# Designing a minibinder against a Nitrospirota nucleotidyltransferase

Target sequence: MLIEDIKKALRIVNDMEKKGIIGRHAIGGSIGAIYWTEPFATKDLDLFLQLPVSREGGILLMPFFGYLIKRGYNVSGQYIQIGELMVDFIGVYNPLTEEALDQSIEVSVYGIDTHVLRPEYLLAIALQTGRLQDLRKVEKLYQESDLDEEYLDSIINRHNLVRKWNGFKKKYL

Starting binder sequence: MSEEDRRFARAMLKEAQELKEKYKTGTDGERDQIIMRLNEIFMGFVRRGLLDEANKVYEVYLELQAM

The target is a nucleotidyltransferase from Nitrospirota, possibly a single domain of it. The site begins with a loop carrying Ser54, Arg55, Glu56 and Leu60. It continues along a largely hydrophobic helical stretch from Leu61 to Lys70 and into another loop containing Asn74.

The 67-residue binder meets this surface with its second and third helices. From helix 2, Asp32, Ile35 and Met36 face the target's first loop, Asn39 hydrogen-bonds to the target backbone, and Leu38, Phe42 and Met43 lie against the target helix. Helix 3 contributes Tyr58, Glu59, Tyr61 and Leu62.

All structures and outcomes here come from computation, and none from experiment. Each round mutates the parent, meaning the best design so far, and is judged against it. Mutations always refer to the binder.

## Round 1: Asp32Glu + Leu38Met + Leu51Phe

This combination is predicted to be harmful. Asp32 sits near the like-charged target Glu56, whereas the longer Glu32 forms a salt bridge and a backbone hydrogen bond with target Arg55. Phe51, on helix 3, gains packing on target Ile69, but Met38 nearly loses target Met62. That lost packing may outweigh the new contacts, though the three effects cannot be separated.

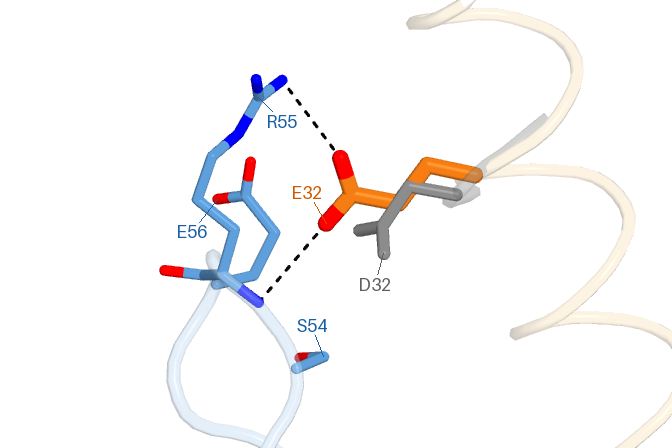
Asp32Glu beside target Ser54, Arg55 and Glu56, with the old side chain gray, the new one orange and target residues blue. Each close-up shows one of several predicted models, with close polar atoms joined by dashes; only those that persist from model to model count as bonds in the text.

## Round 2: Asp32Val + Ile35Tyr + Phe42Tyr

The result is a large predicted loss, and the binder can no longer be placed reliably. In the parent, Ile35 rests on target Leu60, and Phe42 lies among target Met62, Phe65, Gly66 and Ile69. Two tyrosines bring bulk and hydroxyl groups to these nonpolar contacts, which may be more disruptive than removing Asp32's charge.

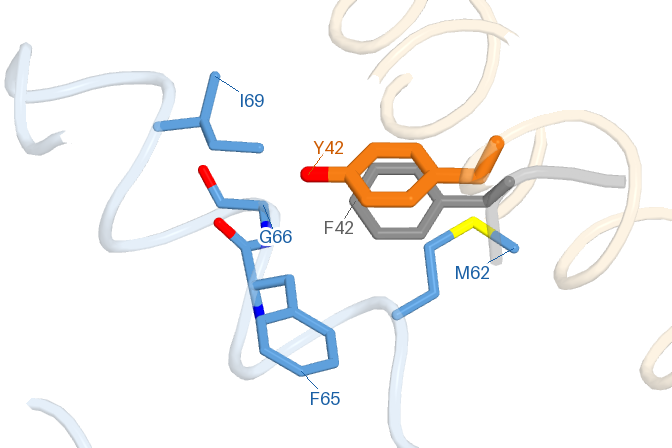
Phe42Tyr with target Met62, Phe65, Gly66 and Ile69.

## Round 3: Met43Phe + Val46Ala + Leu62Met

The modelled interaction gets much weaker, with no dependable arrangement of the complex. The parent's Met43 nestles against target Leu61 and Phe65, Val46 grazes target Ile69, and Leu62 leans on target Lys70. A rigid ring may fit poorly where flexible methionine sits, although the other mutations could contribute.

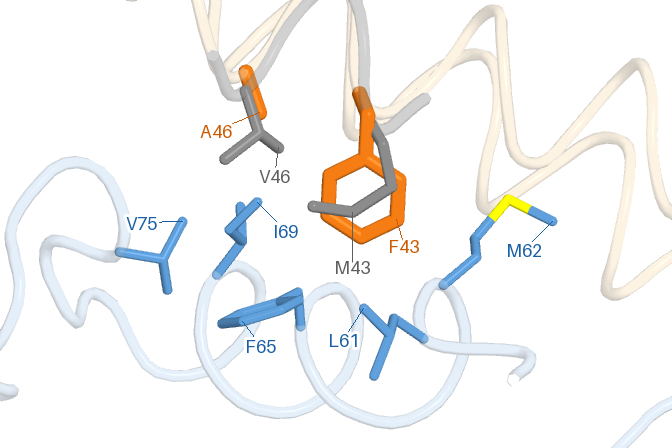
Met43Phe + Val46Ala near target Leu61, Phe65 and Ile69.

## Round 4: Asp32Val + Met36Arg

This pair is predicted to be harmless but brings no clear gain, so the parent stays. Val32 removes the like charge near target Glu56, and Arg36 trades methionine's packing on target Ser54, Gly58 and Leu60 for a salt bridge to Glu56. Binder Leu51 picks up target Asn74, while Ile35 loses target Leu60. Better electrostatics and lost packing may cancel. Valine's tolerance here also casts suspicion on the tyrosines of round 2.

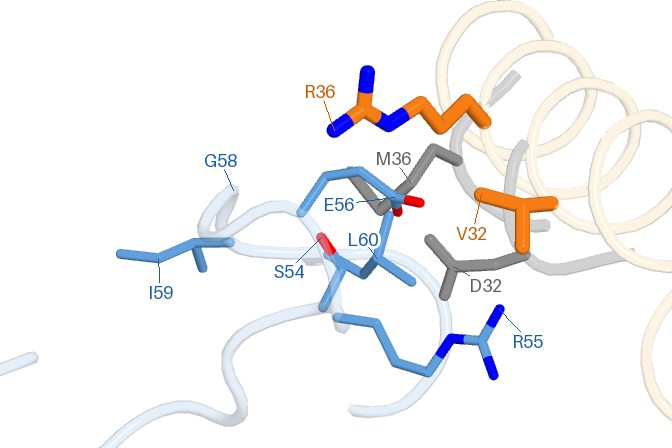
Met36Arg + Asp32Val along the target loop containing Ser54, Glu56 and Leu60.

## Round 5: Asn39Met + Phe42Ile

By the score, this variant is far inferior, and its position on the target is uncertain. Asn39 normally hydrogen-bonds to the backbone of target Leu61 and Met62, which a methionine side chain cannot replicate. Isoleucine also offers less surface than Phe42's ring. Either change could unseat helix 2.

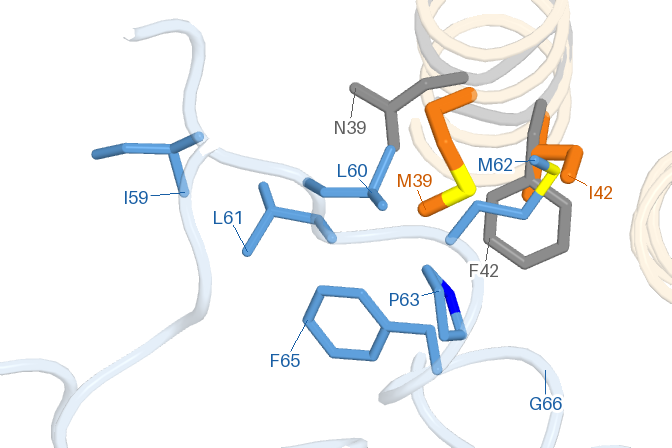
Asn39Met + Phe42Ile laid onto the earlier design's pose, near target Leu61, Met62 and Phe65.

## Round 6: Phe42Leu + Met43Tyr

These mutations are predicted to be very harmful, leaving no credible bound model. Both positions flank target Phe65 in the parent. Shrinking one side chain while enlarging its neighbour probably spoils the fit, so preserving overall hydrophobic bulk seems insufficient.

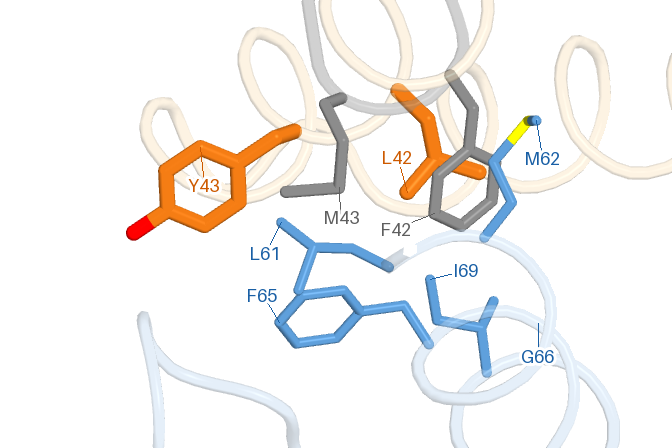
Phe42Leu + Met43Tyr around target Leu61, Met62, Phe65 and Ile69.

## Round 7: Asp32Thr + Tyr58Met + Glu59Asp

A large predicted loss follows, without a trustworthy placement. The parent's Tyr58 covers target Gly66, Tyr67 and Lys70, and Glu59 forms a salt bridge with that lysine. Methionine lacks the flat ring and aspartate has less reach, so helix 3 may lose its hold. The contribution of Thr32, over on helix 2, is unknown.

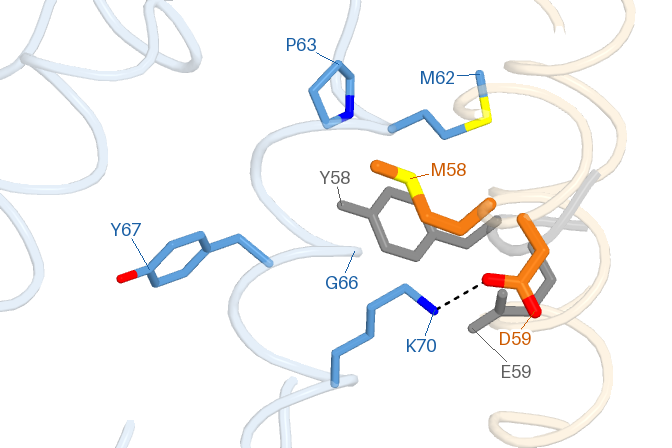
Tyr58Met + Glu59Asp facing target Gly66, Tyr67 and Lys70.

## Round 8: Asn55Leu + Tyr58Phe

The modelled interaction gets stronger, and this variant becomes the parent. Asn55 only brushes target Ile69, whereas Leu55 packs against both Ile69 and Lys70. Phe58, lacking the hydroxyl, settles against target Met62, Pro63 and Gly66. Both helix 3 mutations plausibly suit this nonpolar surface.

Elsewhere, binder Asp28 gains a salt bridge to target Arg55, and Asp32 engages target Ser54 and Arg55. Binder Leu62 loosens from target Lys70.

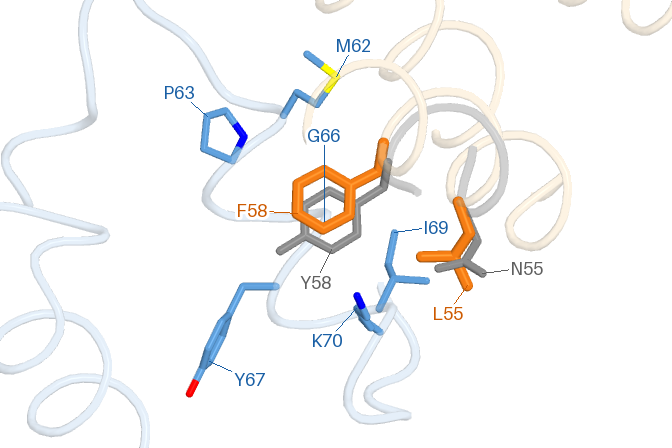
Tyr58Phe + Asn55Leu against target Met62, Pro63, Gly66, Ile69 and Lys70.

## Round 9: Met36Arg + Leu62Glu

This pair is predicted to be helpful and is carried forward. Glu62 turns a marginal leucine contact into a salt bridge with target Lys70. Arg36 keeps only the packing on target Ser54, without the salt bridge of round 4, and binder Asp32 loses its hydrogen bond to that serine. The new charge pair is the likelier source of the gain, though it is not tested alone.

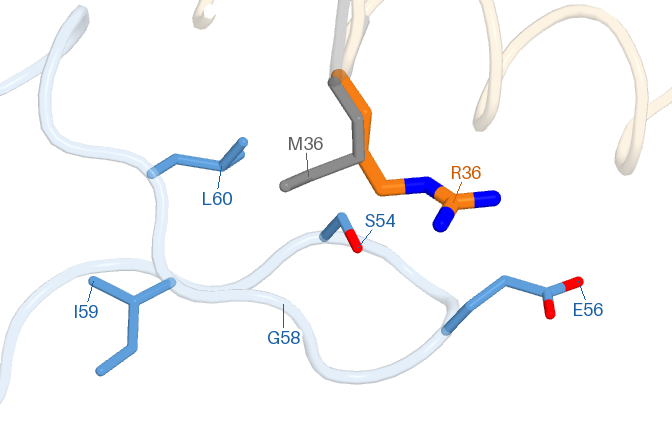
Met36Arg near target Ser54, Glu56 and Leu60.

## Round 10: Met43Asp + Phe58Met

The variant is far inferior by the score and finds no convincing position. Aspartate puts a charge where Met43 touches the hydrophobic target residues Leu61 and Phe65. Methionine replaces a ring that, in this parent, spans target Met62, Pro63, Gly66, Tyr67 and Lys70. Both changes look chemically costly.

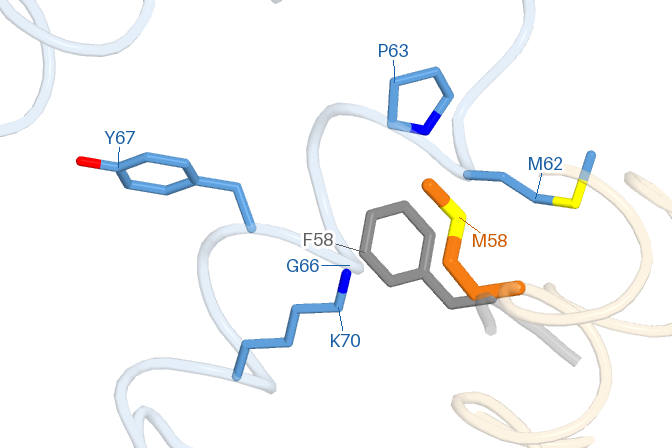
Phe58Met with target Met62, Pro63, Gly66, Tyr67 and Lys70.

## Round 11: Asp32Asn + Met43Trp

Here the modelled interaction weakens greatly. Trp43 still touches target Leu61 and Phe65, but Asn32 gives up aspartate's contacts with target Arg55 and Glu56. Binder Arg36, Leu51 and Leu55 also lose packing, on target Ser54, Asn74 and Ile69 respectively. Such scattered losses suggest that the bulky indole may shift the whole binder.

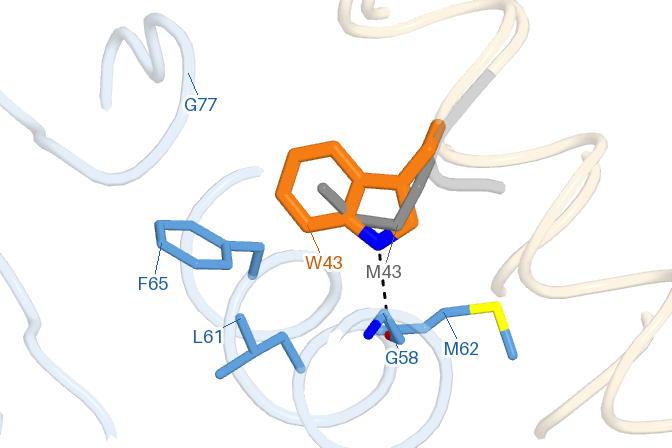
Met43Trp beside target Leu61, Met62 and Phe65.

## Round 12: Asp28Asn + Asp32Glu

The outcome is a predicted loss. Glu32 keeps the backbone hydrogen bond to target Arg55 and adds a bond to target Ser54. However, Asn28 drops aspartate's contact with Arg55, and binder Ile35 leaves target Leu60. Removing an acid beside the arginine may matter, as may the lost packing. As in round 1, extra contacts at position 32 do not ensure improvement.

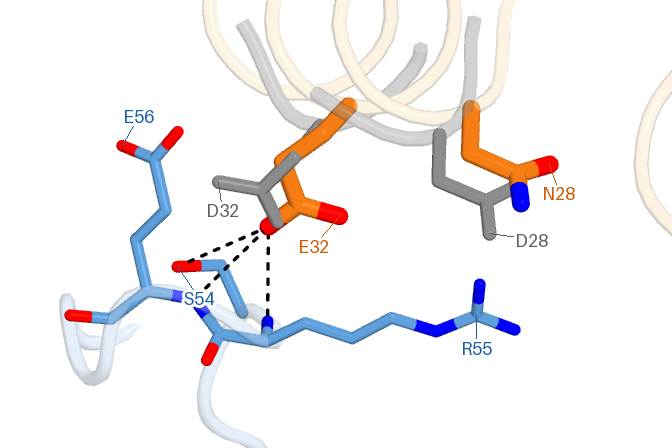
Asp32Glu + Asp28Asn beside target Ser54, Arg55 and Glu56.

## Round 13: Leu38Ile + Asn39Tyr + Val57Asn

This trio is predicted to be severely harmful, and the docking becomes unreliable. In the parent, Leu38 packs on target Met62 and Val57 just reaches it. The likeliest problem is Tyr39, which seems too large to reproduce asparagine's close hydrogen bonds to the backbone of target Leu61 and Met62.

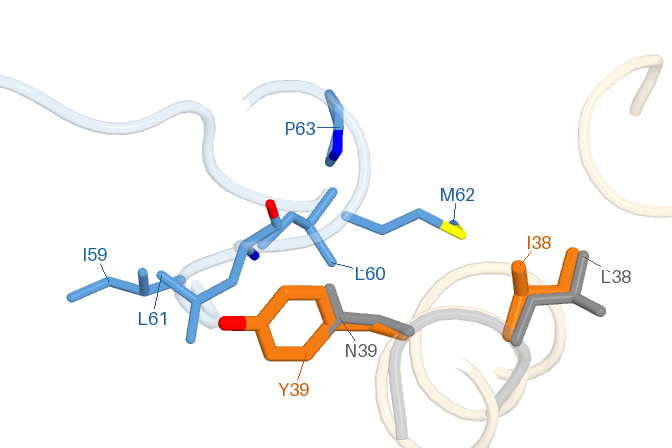
Asn39Tyr + Leu38Ile laid onto the earlier design's pose, near target Leu60, Leu61 and Met62.

## Round 14: Phe58Trp + Tyr61Phe

By the score, the pair is inferior to the parent. Phe61 preserves tyrosine's packing on target Met62 and Pro63, but Trp58 misses target Pro63 and Tyr67, which Phe58 reaches. Binder Glu62 loses its salt bridge to target Lys70, and Leu51 loses target Asn74. The larger ring may displace helix 3.

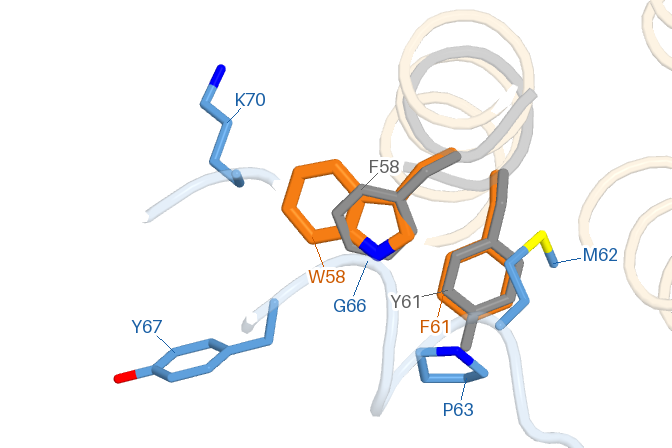
Phe58Trp + Tyr61Phe against target Met62, Pro63, Gly66 and Lys70.

## Round 15: Tyr61Phe + Glu62Tyr

The modelled interaction gets weaker. Phe61 again retains target Met62 and Pro63, while Tyr62 makes no lasting contact in place of the salt bridge to target Lys70. Binder Asp32 gains hydrogen bonds to target Ser54 and Glu56, but Leu38 loses target Met62 and Phe58 loses target Tyr67. The missing charge pair is a plausible cause, although Tyr61Phe features in both this loss and the previous one.

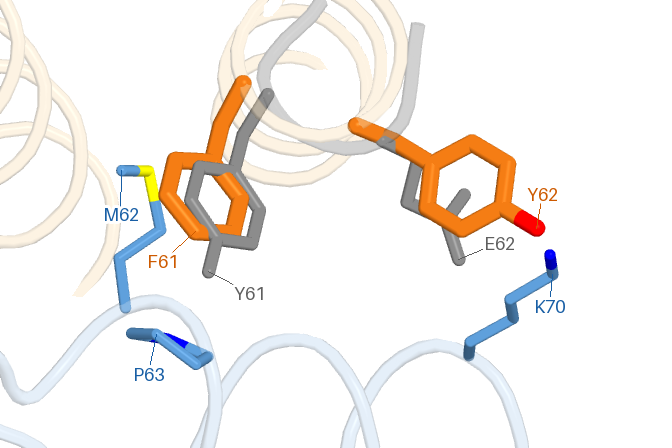
Tyr61Phe + Glu62Tyr near target Met62, Pro63 and Lys70.

## Round 16: Asn39Asp + Glu59Leu + Val60Thr

These mutations give a predicted gain and define the new parent. Asp39 retains asparagine's packing and its hydrogen bonds to the backbone of target Leu61 and Met62, and a carboxylate may accept such bonds more strongly. Glu59 has no stable target contact in the outgoing parent, whereas Leu59 packs on target Lys70, presumably along its hydrocarbon stem. Position 60 stays clear of the target, and binder Met43 loses target Phe65. No single mutation can be credited.

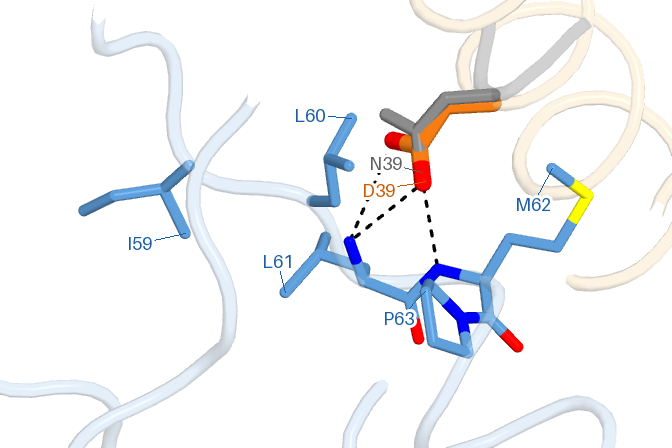
Asn39Asp beside target Leu60, Leu61 and Met62.

## Round 17: Asp32Tyr + Ala54Leu + Leu59Tyr

The predicted loss is large, with no well-defined complex. All three side chains grow. In the parent, Asp32 hydrogen-bonds to target Ser54 and Arg55, Ala54 skims target Ile69, and Leu59 rests on target Lys70. Crowding at any of these positions could be responsible.

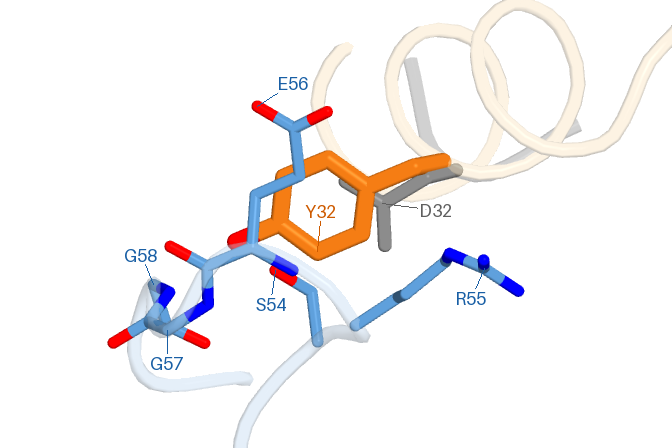
Asp32Tyr by the target loop around Ser54, Arg55 and Glu56.

## Round 18: Phe42Tyr + Phe58Tyr

Adding these two hydroxyls is predicted to be very harmful. Both rings keep their target neighbours, and Tyr42 even hydrogen-bonds to the backbone of target Phe65 and Gly66. Binder Glu62 adds packing on target Lys70, while Leu51 loses target Asn74. These contacts do not explain so large a drop. One possibility is the cost of burying polar groups, which would fit rounds 2 and 8.

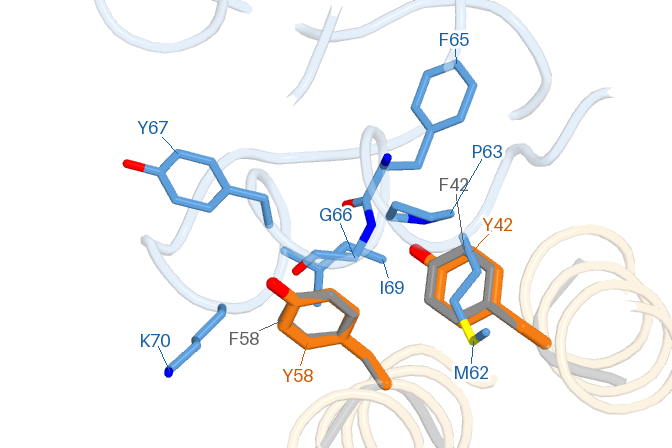
Phe58Tyr + Phe42Tyr along target Met62, Phe65, Gly66, Ile69 and Lys70.

## The resulting design

The best design comes from round 16 and carries Met36Arg + Asn39Asp + Asn55Leu + Tyr58Phe + Glu59Leu + Val60Thr + Leu62Glu. It is far superior to the start by the score, and its interface is modelled with confidence.

Final binder sequence: MSEEDRRFARAMLKEAQELKEKYKTGTDGERDQIIRRLDEIFMGFVRRGLLDEALKVFLTYEELQAM

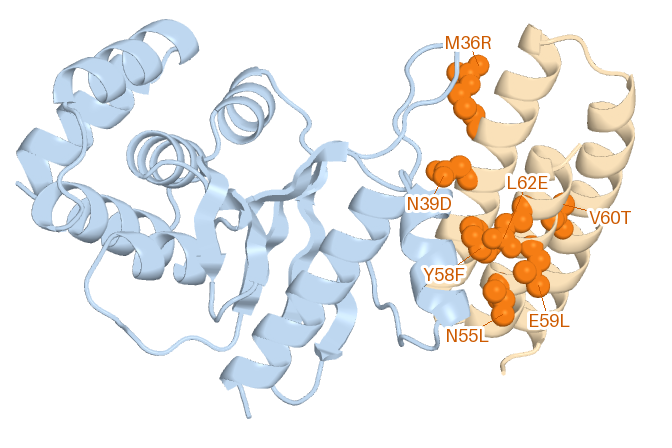
The whole final complex, with the target pale blue, the binder pale orange and side chains that differ from the start as orange spheres.

## What this target wants from a binder

The predictions favor a closely fitted hydrophobic centre. Phenylalanines at binder positions 42 and 58 cover the target helix around Met62 and Gly66, supported by binder Ile35, Leu38, Met43 and Tyr61. Beside them, binder position 39 favors a short hydrogen-bond acceptor facing the backbone of target Leu61 and Met62, with aspartate in the best design.

Around target Lys70, the models favor binder leucines at 55 and 59 for packing and glutamate at 62 for the charge. At the other end, binder Asp28 and Asp32 engage target Arg55, while Arg36 rests on target Ser54. Position 32 tolerates valine in one setting, so it appears less strict than the centre.

The predictions argue against replacing Phe42, putting rings or a charge at 43, placing bulky residues at 39, or exchanging Phe58 for methionine, tryptophan or tyrosine. Because every round combines mutations, these preferences remain inferences. Across them, an added polar contact seems worthwhile only when the central fit survives.